# Side-chain substitutions in a nanobody against a carrier domain-containing protein

The target is a carrier domain-containing protein from Planctomycetota.

Target sequence: MTPSIADAVTTTIRSVLRDTGRDGREITPASVLAADIGLDSLDLAQTIVLLERSLGIDPFRSAPTTGSRPPLRTVSDLIAIYTSALNDSLDHS

Starting nanobody, numbered sequentially like the target: QVQLQESGGGLVQAGGSLRLSCAASGSSISNYVMGWYRQAPGKLRELVAAISSTGRTLYADSVKGRFTISRDNAKNTVYLQMNSLKAEDTAVYYCNALLISPGGIDSYWGQGTQVTVSS

This is the structural model for those sequences.
């Protein structure tokens, strides 16, 4: 029913790029978000928002702020963040 | 490293305006994506508006044309001008500072300011 997290991440990044006329970039798990794909910080913030809508998962939800620093360099890093959040949700249902 | 404090919330009649401020301390916000989020009771937090270090803006569809985000890096402050307020805008509004780098995400949140729009 629900697309895989990898598919959701890839589709969302393509959507963000298309909205700003940067469509056509290769997107693989090894792709570096900034250097290979060209996403800036606002693009990534938008990606996170759209992923929350499509997946129902907010791994960055917090008020007040907590000091957590998962790596975020590549597409696979972003996939891992959401995969971890999904697993936590299933474990605590 | 970055501390954020929101102000400017309160009770306002539908159709009215408010201006929220988010004062940052500890570090300059010049390189951060600054954002306003809101959360109503029983709902997930949602993005309202964001502004990049270069001035690019993003708005939720529900607030486009009514809300304006701006930043003043010299004052280390970000603002949300909220016009034509509706009951649906009632929420706690949070400021966020987001720095994305190869080493990961630095994300900082304020404690929130209540906005209540009465019909």
């Amino acid at each position: 029913m629900t697309p895989s997290i990898a598919d959701a991440v890839t589709t969302t990044i393509r959507s963000v790029l298309r909205d700003t006329g940067r469509d056509g970039r290769e997107i693989t798990p090894a792709s570096v978000l900034a250097a290979d794909i060209g996403l800036d910080s606002l693009d990534l913030a938008q990606t996170i928002v759209l992923l929350e809508r499509s997946l129902g998962i907010d791994p960055f939800r917090s008020a007040p702020t907590t000091g957590s620093r998962p790596p975020l360099r590549t597409v696979s890093d972003l996939i891992a963040i959401y995969t971890s959040a999904l697993n936590d949700s299933l474990d605590h249902s | 490293q970055v501390q954020l404090q929101e102000s400017g919330g309160g009770l306002v009649q539908a159709g009215g305006s408010l201006r929220l401020s988010c004062a940052a301390s500890g570090s300059s916000i010049s390189n951060y994506v600054m954002g306003w989020y809101r959360q109503a009771p029983g709902k997930l937090r949602e993005l309202v508006a964001a502004i990049s270090s270069t001035g690019r803006t993003l708005y939720a569809d529900s607030v486009k044309g009514r809300f304006t985000i701006s930043r003043d890096n010299a004052k280390n402050t970000v603002y949300l001008q909220m016009n034509s307020l509706k009951a649906e805008d009632t929420a706690v509004y949070y400021c966020n500072a987001l720095l994305i780098s190869p080493g990961g995400i630095d994300s900082y949140w304020g404690q929130g300011t209540q906005v209540t729009v009465s019909s």

All structures and changes in binding described here are computed, not measured.

## CDR2 and CDR3

When it comes to the first step, T57->Y and Y108->H in the binder, predicted binding stays about where it was. In the starting design, T57 of CDR2 only grazes target L42, and Y108 of CDR3 has no lasting contact. The variant cannot be placed reliably, so the new side chains' contacts are unknown. The starting design remains the baseline, the best design so far, on which each step builds.

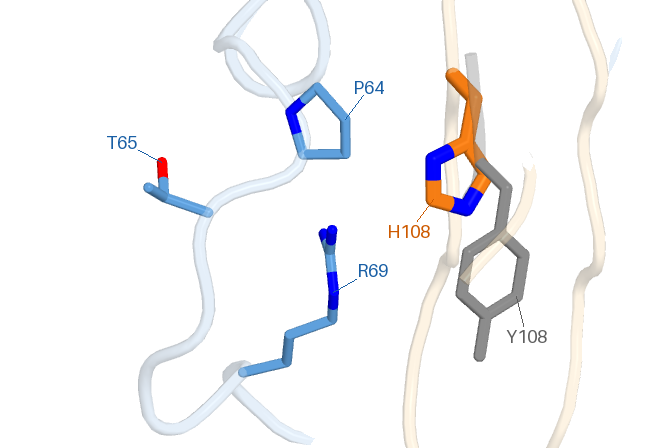
Y108->H near target P64, T65 and R69, with the old side chain in gray, the new one in orange and target residues in blue. Each close-up shows one of several predicted models, with close polar atoms joined by dashes; some don't hold up in repeat predictions, and the text doesn't count them.

By the model's reckoning, the variant with S101->D and I105->N in CDR3 is a weaker binder than the baseline. Binder I105 rests against target F60 and L72, while S101 brushes L72. The new pose is uncertain, but a charge and an amide may be poor partners for these hydrophobic residues. Neither substitution is kept.

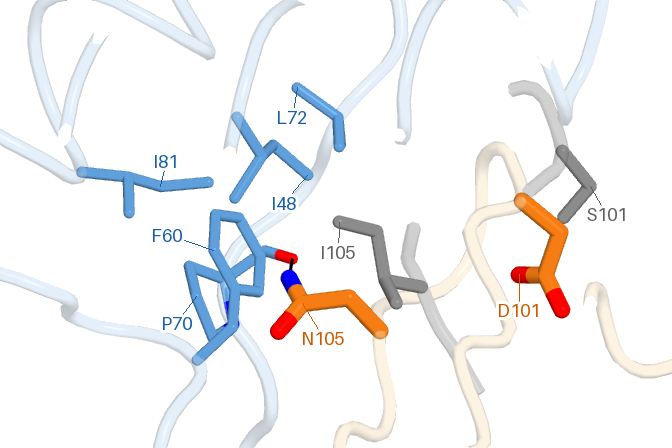
I105->N and S101->D, shown with target I48, F60, P70, L72 and I81.

The G103->N variant is predicted to perform on par with the baseline. This CDR3 glycine lightly touches target P70 and P71, and asparagine makes equally slight contact with R69 and P70. The position seems to have room for an amide without benefiting from it, and the baseline stands.

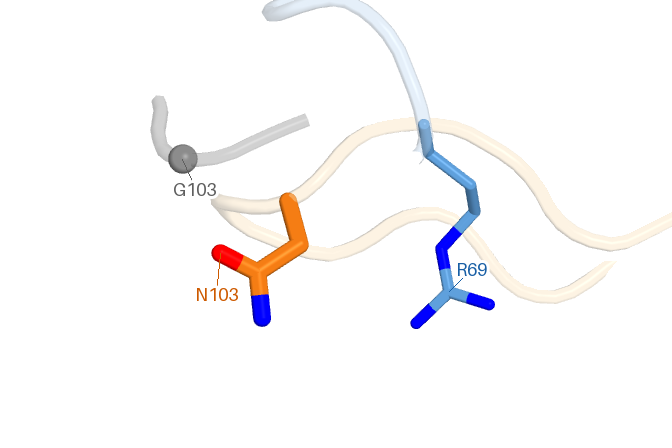
G103->N beside target R69.

Together, R56->S and I100->K make the nanobody bind worse in the prediction. Binder R56, in CDR2, forms salt bridges with target D40 and D43 and lies against L42, although the like charge of R22 is close. Binder I100, in CDR3, meets target S41 and L44. No dependable pose emerges, but serine cannot form those salt bridges and lysine brings a charge to a largely nonpolar contact. Either could explain the loss, and both are discarded.

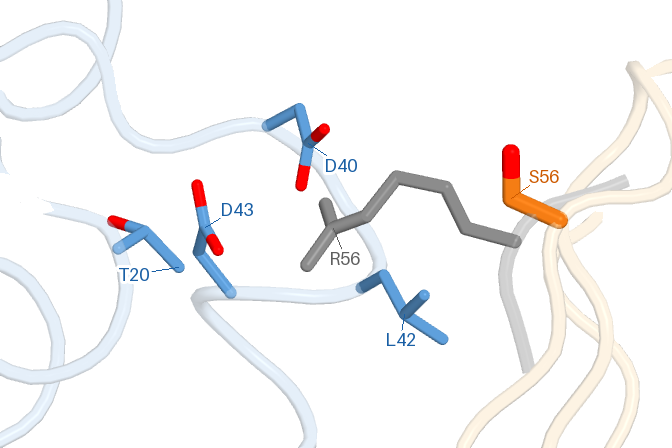
R56->S, shown with target T20, D40, L42 and D43.

Following I105->L and S107->T, the target is expected to be bound about as well as by the baseline. Binder L105 covers target F60 and L72 just as isoleucine does, and neither serine nor threonine at 107 holds a steady contact. These conservative substitutions preserve both chemistry and contacts, and the baseline is unchanged.

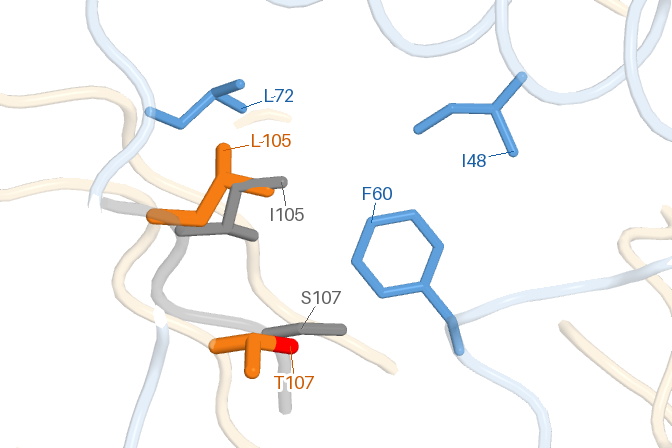
I105->L and S107->T, shown with target I48, F60 and L72.

## The 41–53 helix and the loop around L72

Predicted binding with V33->L and S101->F worsens. Binder V33, in CDR1, sits against S41 at the start of a target helix, and S101 lies at the margin of target L72. Both replacements are larger, so crowding is plausible, but the variant's placement is too doubtful to locate a clash. The pair is dropped.

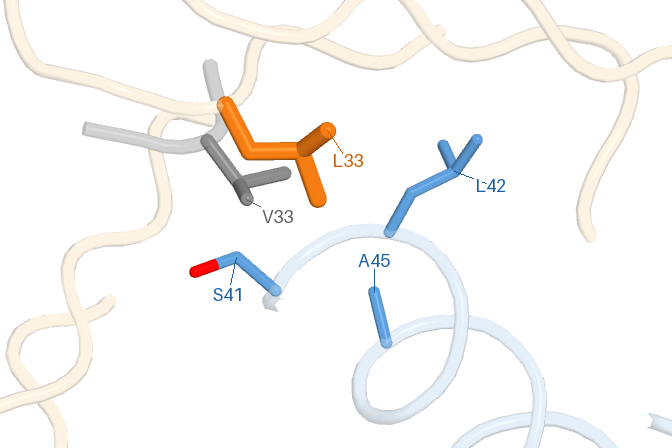
V33->L, shown with target S41, L42 and A45.

With V33->Q and G103->M, modelled binding gets worse. Glutamine puts a longer, polar chain where binder V33 meets target S41, and methionine adds bulk where G103 skims target P70 and P71. The pose is again unresolved, and neither is retained. Two different replacements of V33 have now accompanied a loss, which hints at limited room, though neither is tested alone.

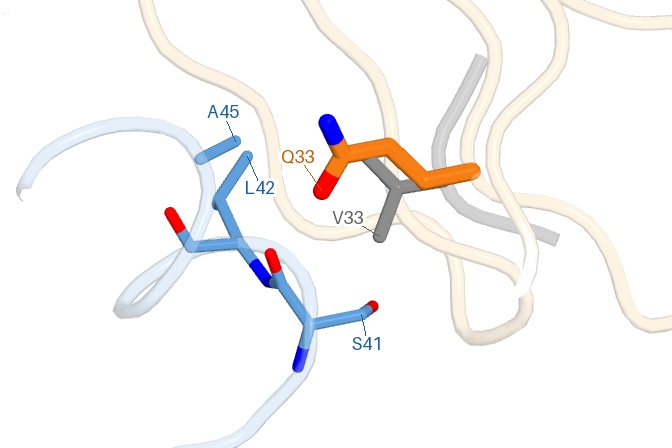
V33->Q, shown with target S41, L42 and A45.

The model rates the variant with G103->N and I105->A a stronger binder than the baseline. Binder N103 stays in light contact with target R69, P70 and P71. A105 keeps target F60 but gives up L72, which binder I100 now reaches. Since G103->N alone makes little difference, the gain points to alanine, at least in the company of N103. A smaller side chain may let CDR3 settle more comfortably. This variant becomes the baseline.

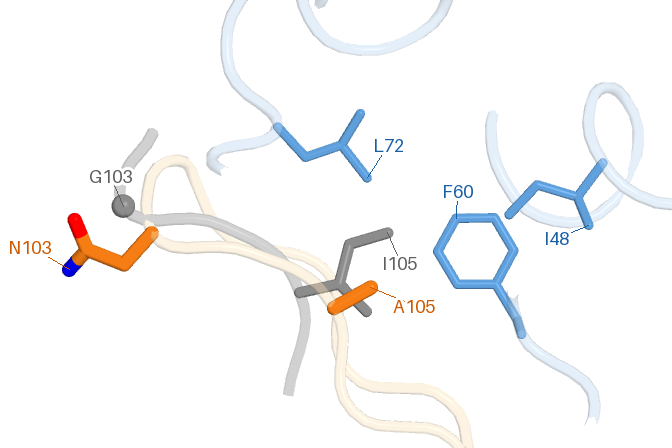
I105->A and G103->N, shown with target I48, F60 and L72.

Against the target, the variant with S101->K and P102->A is predicted to perform worse than the baseline. Binder P102 leans on target R73 and forms a backbone-to-backbone hydrogen bond with L72, which S101 only brushes. The new arrangement is uncertain. Losing the proline ring may loosen the loop that presents this bond, and lysine may be repelled by target R73. Neither is carried forward.

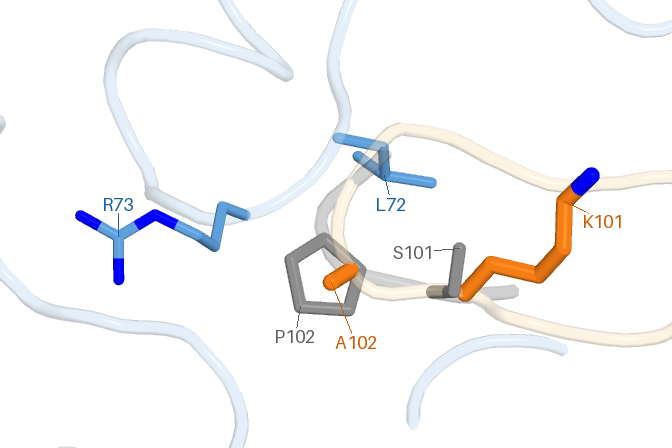
P102->A and S101->K, shown with target L72 and R73.

A50->Y combined with I100->R makes the nanobody a far weaker predicted binder. In the baseline, A50 of CDR2 just reaches target L42, and I100 lies against target L44 and L72. The variant has no trustworthy pose and is set aside. Arginine, like lysine earlier, would put a positive charge against leucine, although the bulk of tyrosine at 50 could equally be responsible.

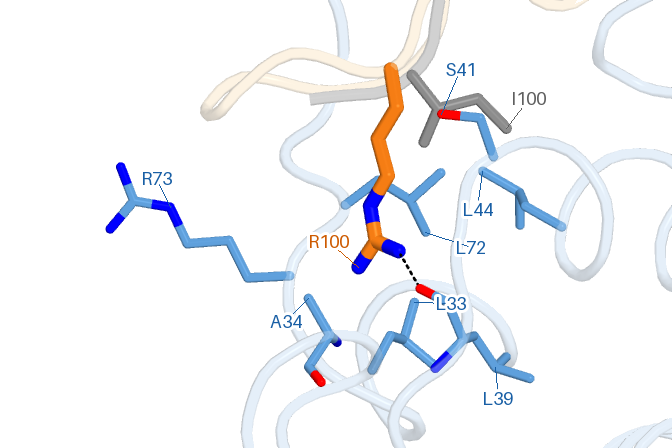
I100->R among target L33, A34, L39, S41, L44, L72 and R73.

Following V33->M and G104->Y, the target is expected to be bound much more weakly than by the baseline. Binder V33 now contacts both S41 and L42 of the target, while G104 passes lightly over target P70, P71 and L72. With the new pose unsettled, the cause is a matter of inference: methionine may overfill the valine's place, or the loop may need glycine's small size and flexibility. Both substitutions are discarded.

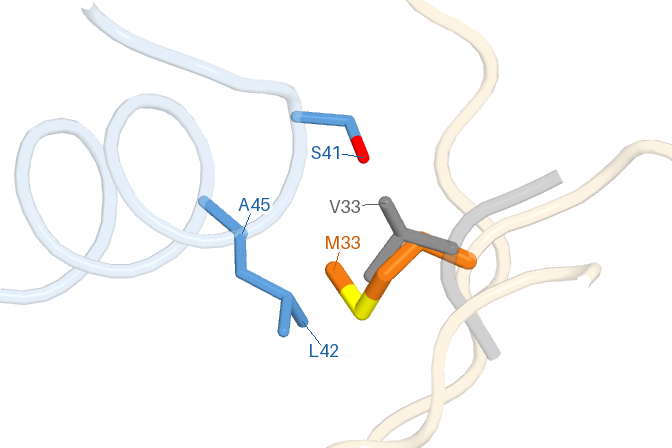
V33->M, shown with target S41, L42 and A45.

## The region around I48 and F60

Predicted binding with T57->L and L98->I improves. At binder position 57, leucine grazes target L42 as threonine does. At 98, in CDR3, isoleucine keeps the contact with target A45 and adds I48, suggesting that its branching better fits this hydrophobic face of the helix. Elsewhere, framework L44 of the binder gains target R53, and binder I100 loses target L72. The contacts point toward I98, but its effect is not isolated. Both substitutions enter the baseline.

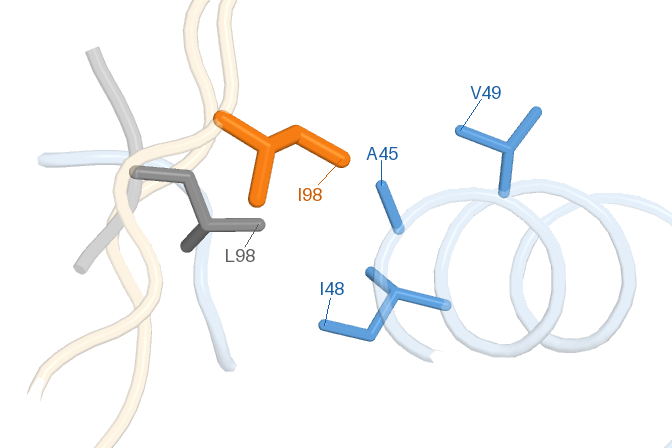
L98->I, shown with target A45, I48 and V49.

As for D106->N with S107->F, computed binding gets much worse. Binder D106 forms a salt bridge with target R69, whereas neutral asparagine finds no steady partner. Binder S107 by now lies against target F60, and their backbones are hydrogen-bonded. Phenylalanine loses that bond while reaching target L44, I48, F60 and L72.

The pose also shifts: binder A105 leaves target F60, R56 moves away from target R22, and I100 gains target A34, D40 and a hydrogen bond to the backbone of S41. The added contacts apparently cannot make up for the lost polar anchors and the displacement, and the baseline stays.

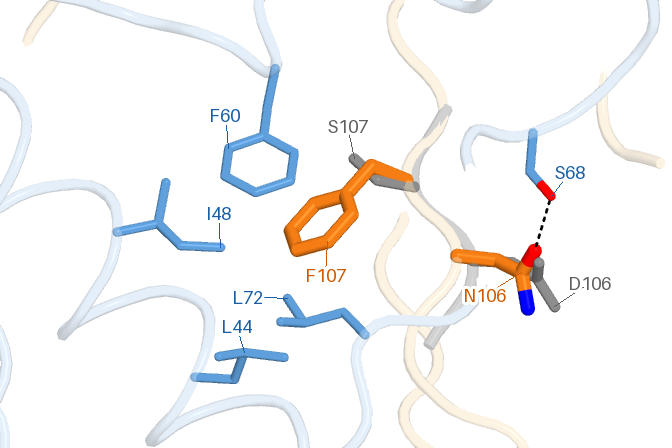
S107->F and D106->N with target L44, I48, F60, S68 and L72, the old binder laid onto the new pose.

By the model's reckoning, the variant with L57->V and I98->T is a far weaker binder than the baseline. Binder position 57 remains marginal to target L42, but T98 holds neither of isoleucine's contacts with target A45 and I48. Threonine is branched like isoleucine, yet shorter and polar, so the likely cause is the loss of hydrophobic contact with the helix. L57 and I98 are retained.

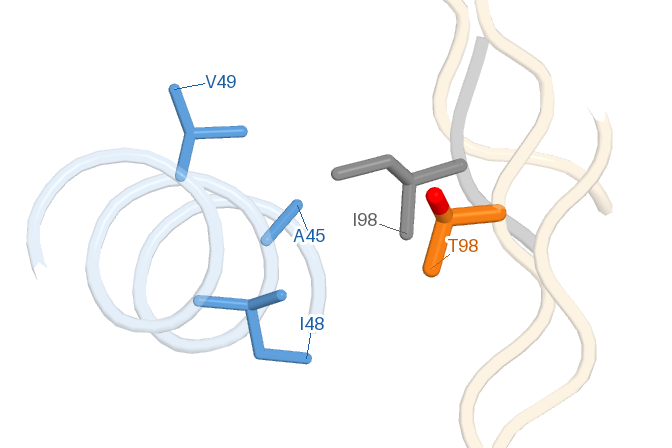
I98->T, shown with target A45, I48 and V49.

The S107->H variant is predicted to perform far better than the baseline. Binder H107 preserves serine's contact and backbone hydrogen bond with target F60, extends to target I48 and D58, and hydrogen-bonds to D58. Framework W109 of the binder also gains a hydrogen bond to target E52. Histidine seems suited to this mixed surface, offering a flat ring to the hydrophobic residues and a polar nitrogen to the aspartate. The gain belongs to this single substitution, which joins the baseline.

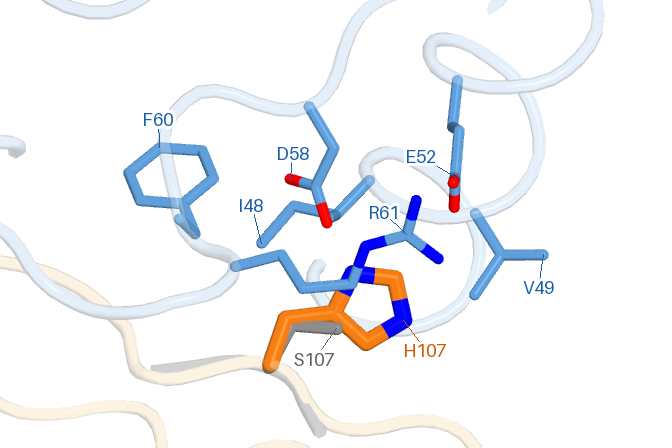
S107->H, shown with target I48, V49, E52, D58, F60 and R61.

L58->Q together with D106->W makes the nanobody bind worse in the prediction. In CDR2, binder Q58 trades leucine's nonpolar contact with target Q46 for a hydrogen bond. Binder W106 lies against target R69 but cannot form a salt bridge, and H107 loses target I48. As with asparagine at 106, removing the charge accompanies a loss, though Q58 may contribute. Neither is kept.

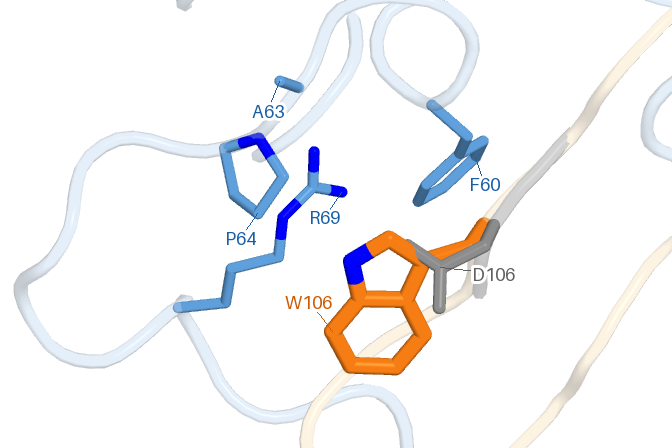
D106->W, shown with target F60, A63, P64 and R69.

## What the target asks of a binder

The best design carries T57->L, L98->I, G103->N, I105->A and S107->H. It is predicted to bind far better than the starting nanobody, and its modelled interface is well defined.

Final sequence: QVQLQESGGGLVQAGGSLRLSCAASGSSISNYVMGWYRQAPGKLRELVAAISSTGRLLYADSVKGRFTISRDNAKNTVYLQMNSLKAEDTAVYYCNAILISPNGADHYWGQGTQVTVSS

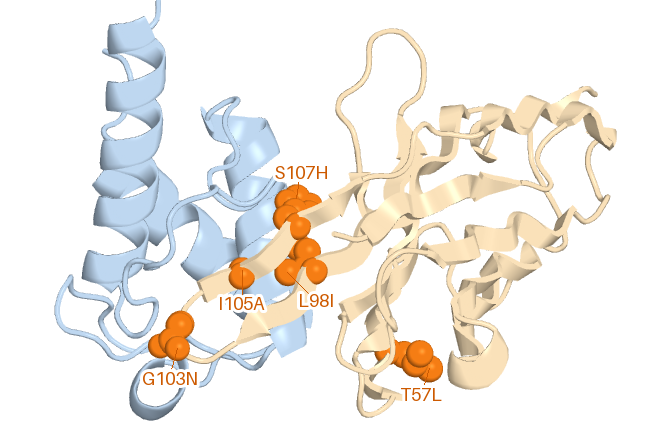
The final complex, with the target in pale blue, the binder in pale orange and side chains that differ from the start as orange spheres.

Along the target helix, the predictions favor aliphatic binder side chains: V33 against S41, L42 and A45, I98 against A45 and I48, and I100 against S41 and L44. The binder's framework extends this surface, with Y37 hydrogen-bonding to target Q46, and R45 and W109 engaging target E52.

Around the helix, they favor complementary charges, with binder R56 facing target D40 and D43 and binder D106 facing target R69. Beside target F60, they favor a small alanine at 105, paired with N103, and above all histidine at 107, which combines close contact with hydrogen bonds to target D58 and the F60 backbone.

The changes to avoid, judging from substitutions made in pairs, are longer side chains at binder positions 33 and 101, positive charge at 100, a short polar residue at 98, and loss of the charges at 56 and 106. Bulk at 50 or 104 and removal of P102 are also suspect. At 107, the predictions favor a ring that can hydrogen-bond over one that offers hydrophobic surface alone.